# Fitting an antibody Fv to a DUF4258 protein surface

A surface that mixes aromatic rings with charged groups poses a chemical problem. A binder gains by covering the rings, but it pays for stripping water from the charges unless it offers them new partners. Our target, a bacterial DUF4258 domain-containing protein, presents such a surface across its strands and loops.

Target sequence: MQTDDIENCILNGEILEEYLDDYPYCSYLILGLTTKSEKLHVVCGIGDNKLWIITAYFPSLDKWDNNFKERKEQ

Starting Fv: VH: QVQLVQSGAEVKKPGSSVKVSCKASGYTFGVRYIHWVRQAPGQGLEWMGEIFTANDKTDYNQRFKGRVTITADESTSTAYMELSSLRSEDTAVYYCARGPHFPGSGFDIWGQGTLVTVSS VL: DIVMTQTPLSLSVTPGQPASISCRSSQSLLFSNGNSLLHWYLQKPGQSPQLLIYEASNRFSGVPDRFSGSGSGTDFTLKISRVEAEDVGVYYCMQGLQLPYTFGQGTKLEIK

Here is the predicted structure of the unmutated complex.
Amino acid sequence: MQTDDIENCILNGEILEEYLDDYPYCSYLILGLTTKSEKLHVVCGIGDNKLWIITAYFPSLDKWDNNFKERKEQ
Amino acid sequence: QVQLVQSGAEVKKPGSSVKVSCKASGYTFGVRYIHWVRQAPGQGLEWMGEIFTANDKTDYNQRFKGRVTITADESTSTAYMELSSLRSEDTAVYYCARGPHFPGSGFDIWGQGTLVTVSS
Amino acid sequence: DIVMTQTPLSLSVTPGQPASISCRSSQSLLFSNGNSLLHWYLQKPGQSPQLLIYEASNRFSGVPDRFSGSGSGTDFTLKISRVEAEDVGVYYCMQGLQLPYTFGQGTKLEIK
Repeated sequence: MQTDDIENCILNGEILEEYLDDYPYCSYLILGLTTKSEKLHVVCGIGDNKLWIITAYFPSLDKWDNNFKERKEQ
Repeated sequence: QVQLVQSGAEVKKPGSSVKVSCKASGYTFGVRYIHWVRQAPGQGLEWMGEIFTANDKTDYNQRFKGRVTITADESTSTAYMELSSLRSEDTAVYYCARGPHFPGSGFDIWGQGTLVTVSS
Repeated sequence: DIVMTQTPLSLSVTPGQPASISCRSSQSLLFSNGNSLLHWYLQKPGQSPQLLIYEASNRFSGVPDRFSGSGSGTDFTLKISRVEAEDVGVYYCMQGLQLPYTFGQGTKLEIK
């Protein structure tokens, strides 16, 4: 996973979840694609006029539906 | 209401293992850090390790080198800490705690603690 | 490992009087966003620790405004402007900059 993959996910993806109680900044789970069209999740925060990349990972069908948009029921 | 509820107290013999559970409720389990911290009787706090539940990535305090294993089961919203090759020095209260998505920030929710007593 | 040193290790305070606890780290806790990754917890007798201050100076939700944190880099202070009976317990600082995360030794606060 390269920096371009994370940027593509953020720029062209959609917000799946918002964590407004997170700190020091609110954070967001974004679903998008790598530059090779692979599904990618990025968690980022927004604060101090910056976007903070917290983590990025390839979602698994163990935890997510086939579209990687909804969590499997726990 | 956000809670972490831990399994009950255990009495163990030296050389055995213990596995403490930490069940989360009231928040989305799969995108937070869970930390494990212990406190020997009358002593301070010692960080043991963490898991990021989104991808099951773990990091451990090297003081425990290979004796601690942290896992999570998202289907039950439960984290586990297993400590192997127990010694009498491992007698302590073991806490789980939740951290924010930002690594290294403060732990906002703590479990009630699990006393593990190691005696022959 | 980053060593966290608290002073004093114990203090006894008359209700309504201020209290001040110092925490010093063996290396800078300053993060790239300008914040110091230093957190304060209170462990009341028989209870789990609870977060008071995160990143040196931010009061956590629900924490009374008589608690304040200050400092940057290596020197940090927790102040209680007017100590109340419910403030009794052990105060710990923790650094979150570098693994393993480490705590200070604790400062026991008692009421006279």

All structures and binding effects here are computed, and none is measured. Numbering is sequential along each chain and follows no antibody scheme.

At the start, CDR-H3 and several VL residues surround the target loop carrying D22, Y23 and P24. CDR-H1 meets target Y19, D21 and R71, while CDR-H2 meets target T55, Y57 and K63. Each candidate is made from the incumbent, the best design so far, and compared with it.

## VH G106S/VL S36N

In summary, VH G106S/VL S36N is a predicted setback. VH G106, in CDR-H3, makes a backbone hydrogen bond to target Y23, whereas VL S36, in CDR-L1, has no lasting contact. The candidate yields no reliable bound structure. Serine may crowd the interface or restrict a backbone shape that glycine allows, but the two changes cannot be judged separately. Neither is kept.

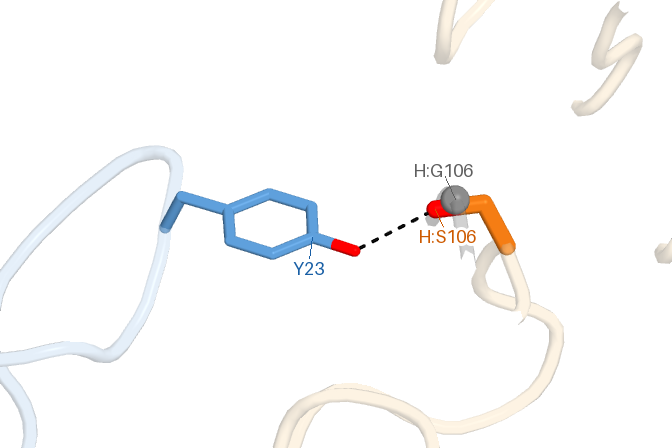
VH G106S beside target Y23, with the old side chain in gray, the new one in orange and the target in blue. Only one of the repeated predictions is pictured each time, with dashes for its possible hydrogen bonds; the text goes by what most predictions agree on, which may be fewer bonds.

## VH S105T

According to the prediction, VH S105T makes the binder about as good as before at holding the target. This CDR-H3 serine only grazes target Y23. Threonine, with its extra methyl group, packs against that residue, and VH D108 gains a backbone hydrogen bond to it. Added contacts need not bring a net benefit, and the incumbent stays.

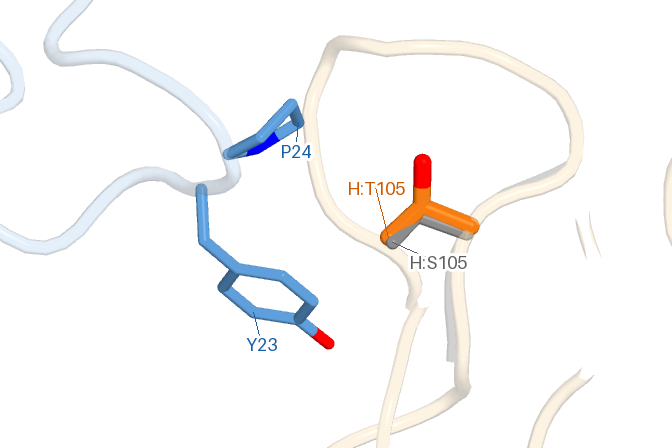
VH S105T with target Y23 and P24.

## VH D56W

For VH D56W, the model expects binding to fall. In CDR-H2, the aspartate forms a salt bridge with target K63. Tryptophan removes the charge and adds a bulky ring, either of which could explain why the candidate cannot be placed with confidence. Aspartate is retained.

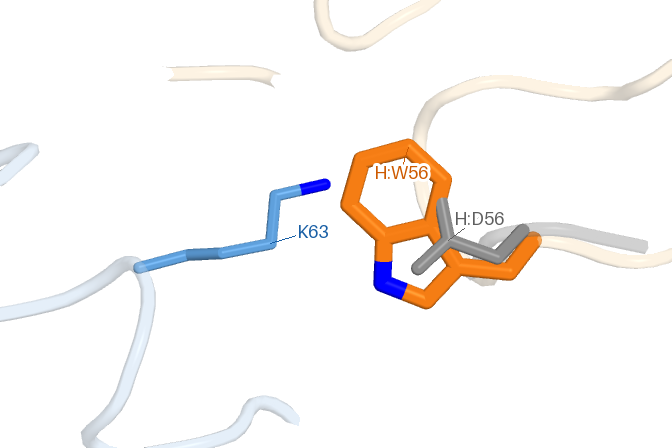
VH D56W with target K63.

## VH P100A

Our model estimates that VH P100A greatly diminishes binding. The CDR-H3 proline rests against target Y23, and with alanine no dependable complex emerges. Proline both offers a nonpolar surface and restrains the backbone, so the loss may involve loop shape as well as packing. The change is discarded.

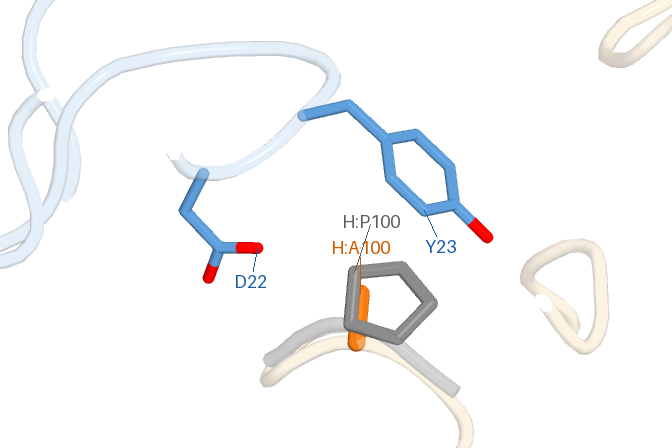
VH P100A with target D22 and Y23.

## VH G106Y/VL Y54R

I'd call VH G106Y/VL Y54R a heavy loser for predicted binding. In the incumbent, the VL framework residue Y54 lies against target Y23 and P24, and VH G106 bonds to the same Y23. The candidate has no well-defined binding position. A large ring replaces glycine while a charge replaces an aromatic contact, and either could disrupt the fit around this loop. Both are dropped.

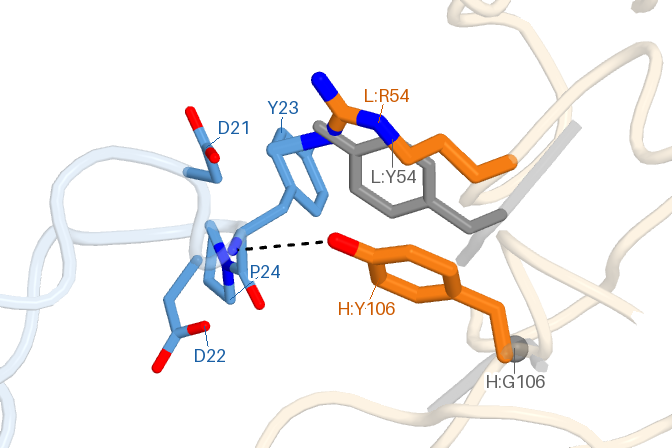
VH G106Y/VL Y54R with target D21, D22, Y23 and P24.

## VH P100I

Carrying VH P100I, the Fv is predicted to be a far weaker binder than the incumbent. Isoleucine has ample nonpolar surface to offer target Y23, yet it gives no trustworthy bound structure. Since a smaller and a larger nonpolar residue both fail, the shape or backbone constraint of proline probably matters more than hydrophobicity alone. Proline stays.

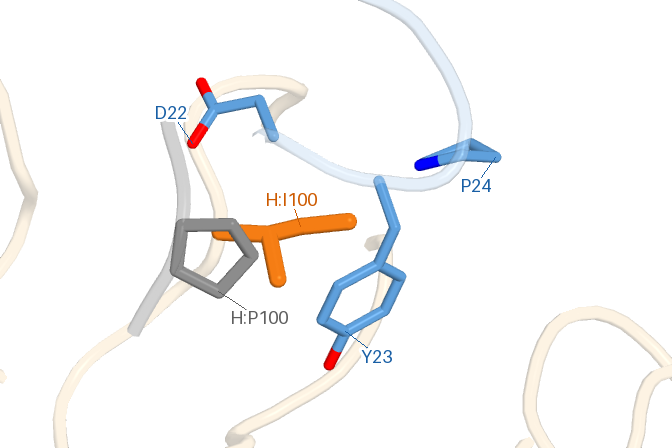
VH P100I with target D22, Y23 and P24.

## VH R32Q/F102Y

In summary, VH R32Q/F102Y is computed to be roughly neutral. In CDR-H1, glutamine gives up the arginine's salt bridge to target D21 and finds no steady partner. In CDR-H3, phenylalanine packs against target P24, Y25, W52 and I54. Tyrosine loses target W52, adds target D22 and Y23, and hydrogen-bonds to the backbone of target C26. VL E55 also loses its contact with target P24.

Gains may offset losses, or each change may matter little. The incumbent is unchanged.

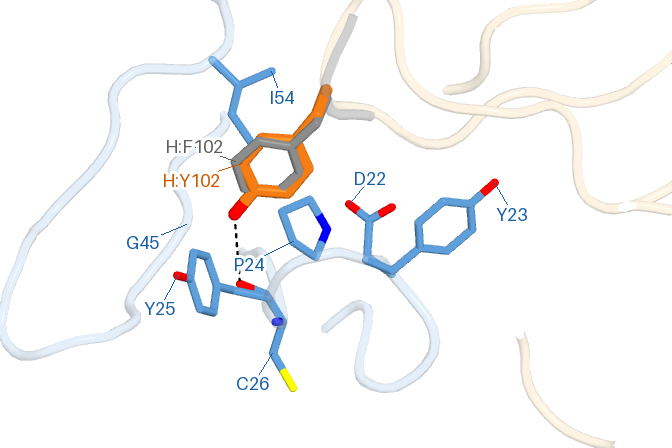
VH F102Y with target D22 through C26, G45 and I54.

## VH A54D

According to the prediction, VH A54D makes the binder better at holding the target. Both residues at this CDR-H2 position pack against target Y57, so the contacts do not explain the gain. One possibility is that a negative charge suits a region containing target K63 and R71. This candidate becomes the incumbent.

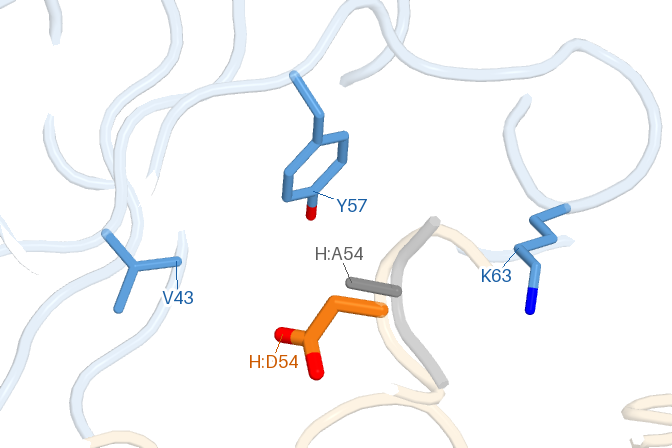
VH A54D with target V43, Y57 and K63.

## VH H101Q

For VH H101Q, the model expects binding to fall sharply. This CDR-H3 histidine lies against target Y19, D22, V43 and I54. It also hydrogen-bonds to target D22 and S27 and makes a backbone bond to that D22. With glutamine, no convincing complex forms in the model. An amide can make hydrogen bonds, but it probably cannot reproduce the ring's combination of flat packing surface and fixed bonding geometry. Histidine is retained.

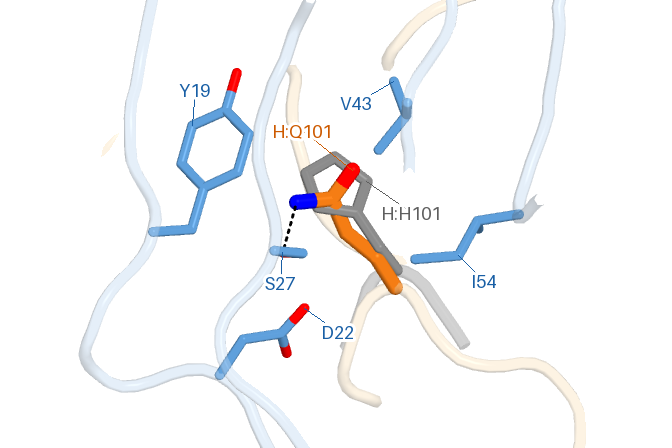
VH H101Q with target Y19, D22, S27, V43 and I54.

## VH G106V/VL N35L

Our model estimates that VH G106V/VL N35L severely weakens binding. VL N35, in CDR-L1, only brushes target Y25, while VH G106 supplies its backbone bond to target Y23. The candidate cannot be reliably positioned and is rejected. Every candidate that replaces this glycine has fared worse, which suggests little tolerance for a side chain, although each also carries a VL change.

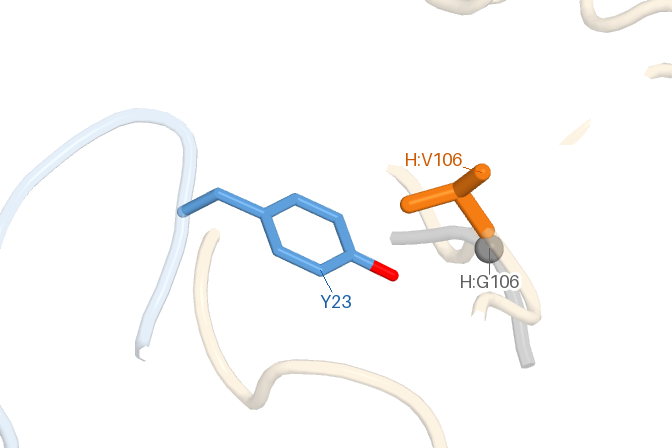
VH G106V with target Y23.

## VH D56E

I'd call VH D56E a predicted loser by a wide margin. Glutamate keeps the charge that pairs with target K63, but the model finds no secure binding arrangement. Together with the tryptophan result, this suggests that the position needs the short reach of aspartate, and that charge alone is insufficient. The incumbent stands.

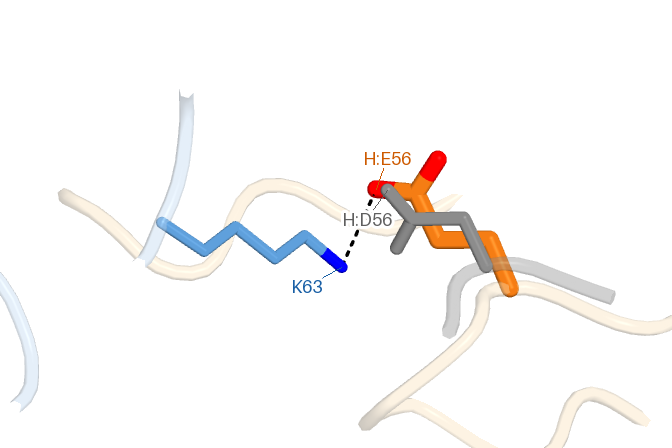
VH D56E with target K63.

## VH F29N/T53D

Carrying VH F29N/T53D, the Fv is expected to be a stronger binder than the incumbent. In CDR-H1, F29 hardly reaches target R71, whereas asparagine packs against target E17 and Y19 and hydrogen-bonds to the backbone of target E18. In CDR-H2, D53 keeps the threonine's backbone bond to target K63 and adds a salt bridge to target R71.

The neighbors rearrange too. VH R32 gains packing with target Y19, VH F52 with target Y57, and VH D54 now hydrogen-bonds to that Y57. Meanwhile VH T28 leaves target R71, VH V31 leaves target Y19, and VH E74 loses its salt bridge to target R71. Better polar pairing plausibly drives the gain, but neither change can be credited alone. Both are carried forward.

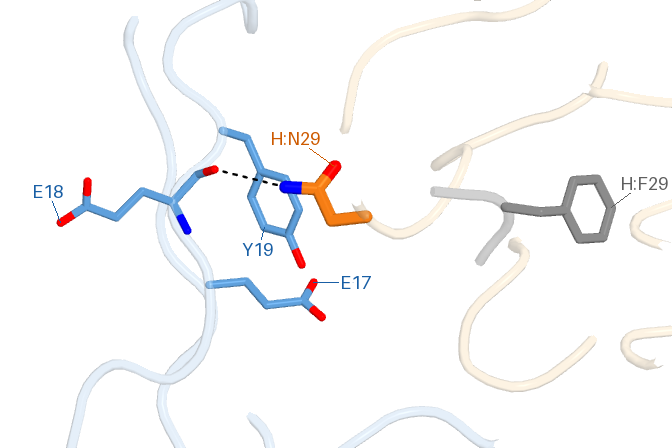
VH F29N with target E17, E18 and Y19, with the old binder laid onto the new pose.

## VH S105R

In summary, VH S105R is a large predicted improvement. In the current incumbent, serine packs against target Y23, and arginine extends that contact to target P24. VH F102 also gains packing with target Y23, while VH P100 loses contact with target D22.

No salt bridge appears for the arginine. Its long chain and flat guanidinium group may instead cover the target rings in a way that the shorter serine and threonine cannot. The change joins the incumbent.

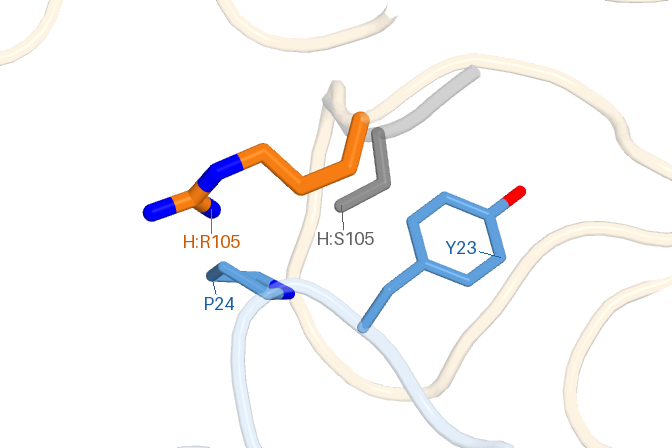
VH S105R with target Y23 and P24.

## VH F107Y/VL E55F

According to the prediction, VH F107Y/VL E55F makes the binder much worse at holding the target. Either ring at VH 107, in CDR-H3, only skims target Y23, and either residue at VL 55, in CDR-L2, packs against target P24. The contacts therefore leave the loss unexplained. Neither change is kept.

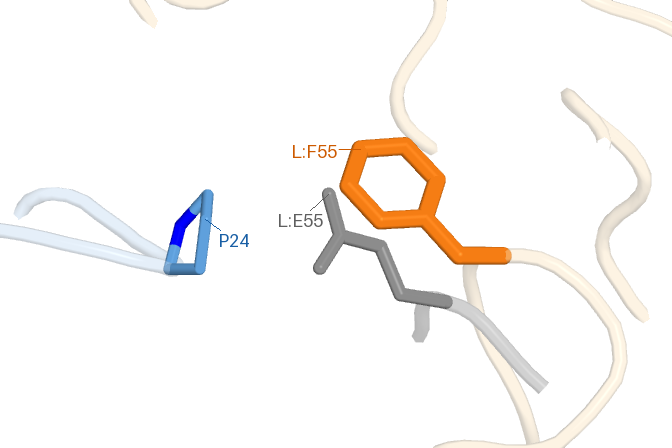
VL E55F with target P24.

## VH G30W

For VH G30W, the model expects binding to drop steeply. This CDR-H1 glycine makes only glancing contact with target E17, Y19 and R71, and tryptophan merely grazes target Q74. Next door, VH N29 loses its packing against target E17 and Y19, suggesting that the bulky ring displaces the loop. Salt bridges gained from VH D53 to target K63 and from VH E74 to target R71 do not compensate. Glycine stays.

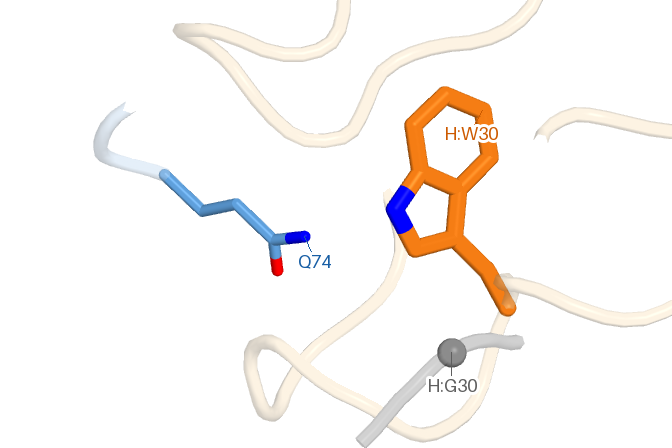
VH G30W with target Q74, with the old binder laid onto the new pose.

## VH N29F/D54A

Our model estimates that VH N29F/D54A, which restores two starting residues, greatly reduces binding. Phenylalanine abandons target E17 and Y19 for a faint contact with target R71. In the incumbent, VH D54 packs against target Y57 and W64, hydrogen-bonds to the former, makes a backbone bond to the latter and forms a salt bridge with target R71. Alanine keeps only the packing with target Y57.

VH T28 and V31 regain their starting contacts, VH D53 switches its salt bridge from target R71 to K63, and VH R32 loses one to target D22. The polar contacts of CDR-H1 and CDR-H2 thus appear to depend on one another, though the share of each reversal is unknown. Both are rejected.

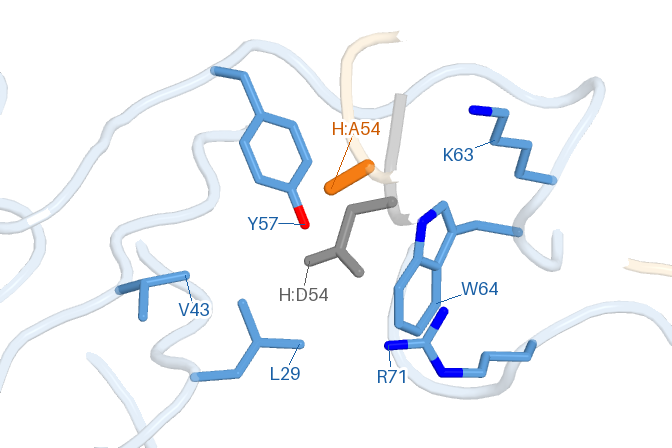
VH D54A with target L29, V43, Y57, K63, W64 and R71.

## The resulting design: VH F29N/T53D/A54D/S105R

The best design overall carries VH F29N/T53D/A54D/S105R and an unchanged VL. It is predicted to bind far better than the starting Fv, and its interface is modelled with confidence.

Final Fv: VH: QVQLVQSGAEVKKPGSSVKVSCKASGYTNGVRYIHWVRQAPGQGLEWMGEIFDDNDKTDYNQRFKGRVTITADESTSTAYMELSSLRSEDTAVYYCARGPHFPGRGFDIWGQGTLVTVSS VL: DIVMTQTPLSLSVTPGQPASISCRSSQSLLFSNGNSLLHWYLQKPGQSPQLLIYEASNRFSGVPDRFSGSGSGTDFTLKISRVEAEDVGVYYCMQGLQLPYTFGQGTKLEIK

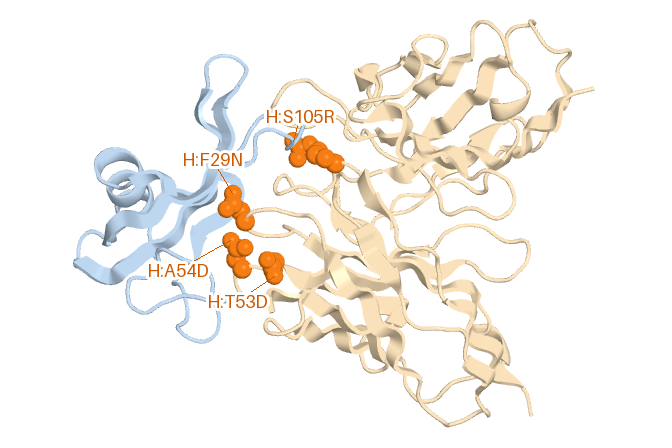
The whole final complex, with the target in pale blue, the binder in pale orange and the side chains of VH F29N/T53D/A54D/S105R as orange spheres.

## What this target wants from a binder

The predictions favor a close fit around target Y23 and P24. CDR-H3 provides it with proline at VH 100, histidine at 101, an aromatic ring at 102, arginine at 105 and probably glycine at 106. VL L51, Y54, E55 and F60 complete the packing.

Near target Y57, K63 and R71, they favor short acidic side chains, with aspartate at VH 54 and 56. Aspartate at VH 53 is favored in combination with asparagine at VH 29, which lies against target E17 and Y19.

They argue against bulk at VH 30, against replacing VH P100 and, less certainly, against any side chain at VH 106. They also warn against assuming that similar chemistry will serve: glutamate at VH 56 keeps the charge and glutamine at VH 101 keeps hydrogen-bonding groups, yet both are predicted to bind far more weakly.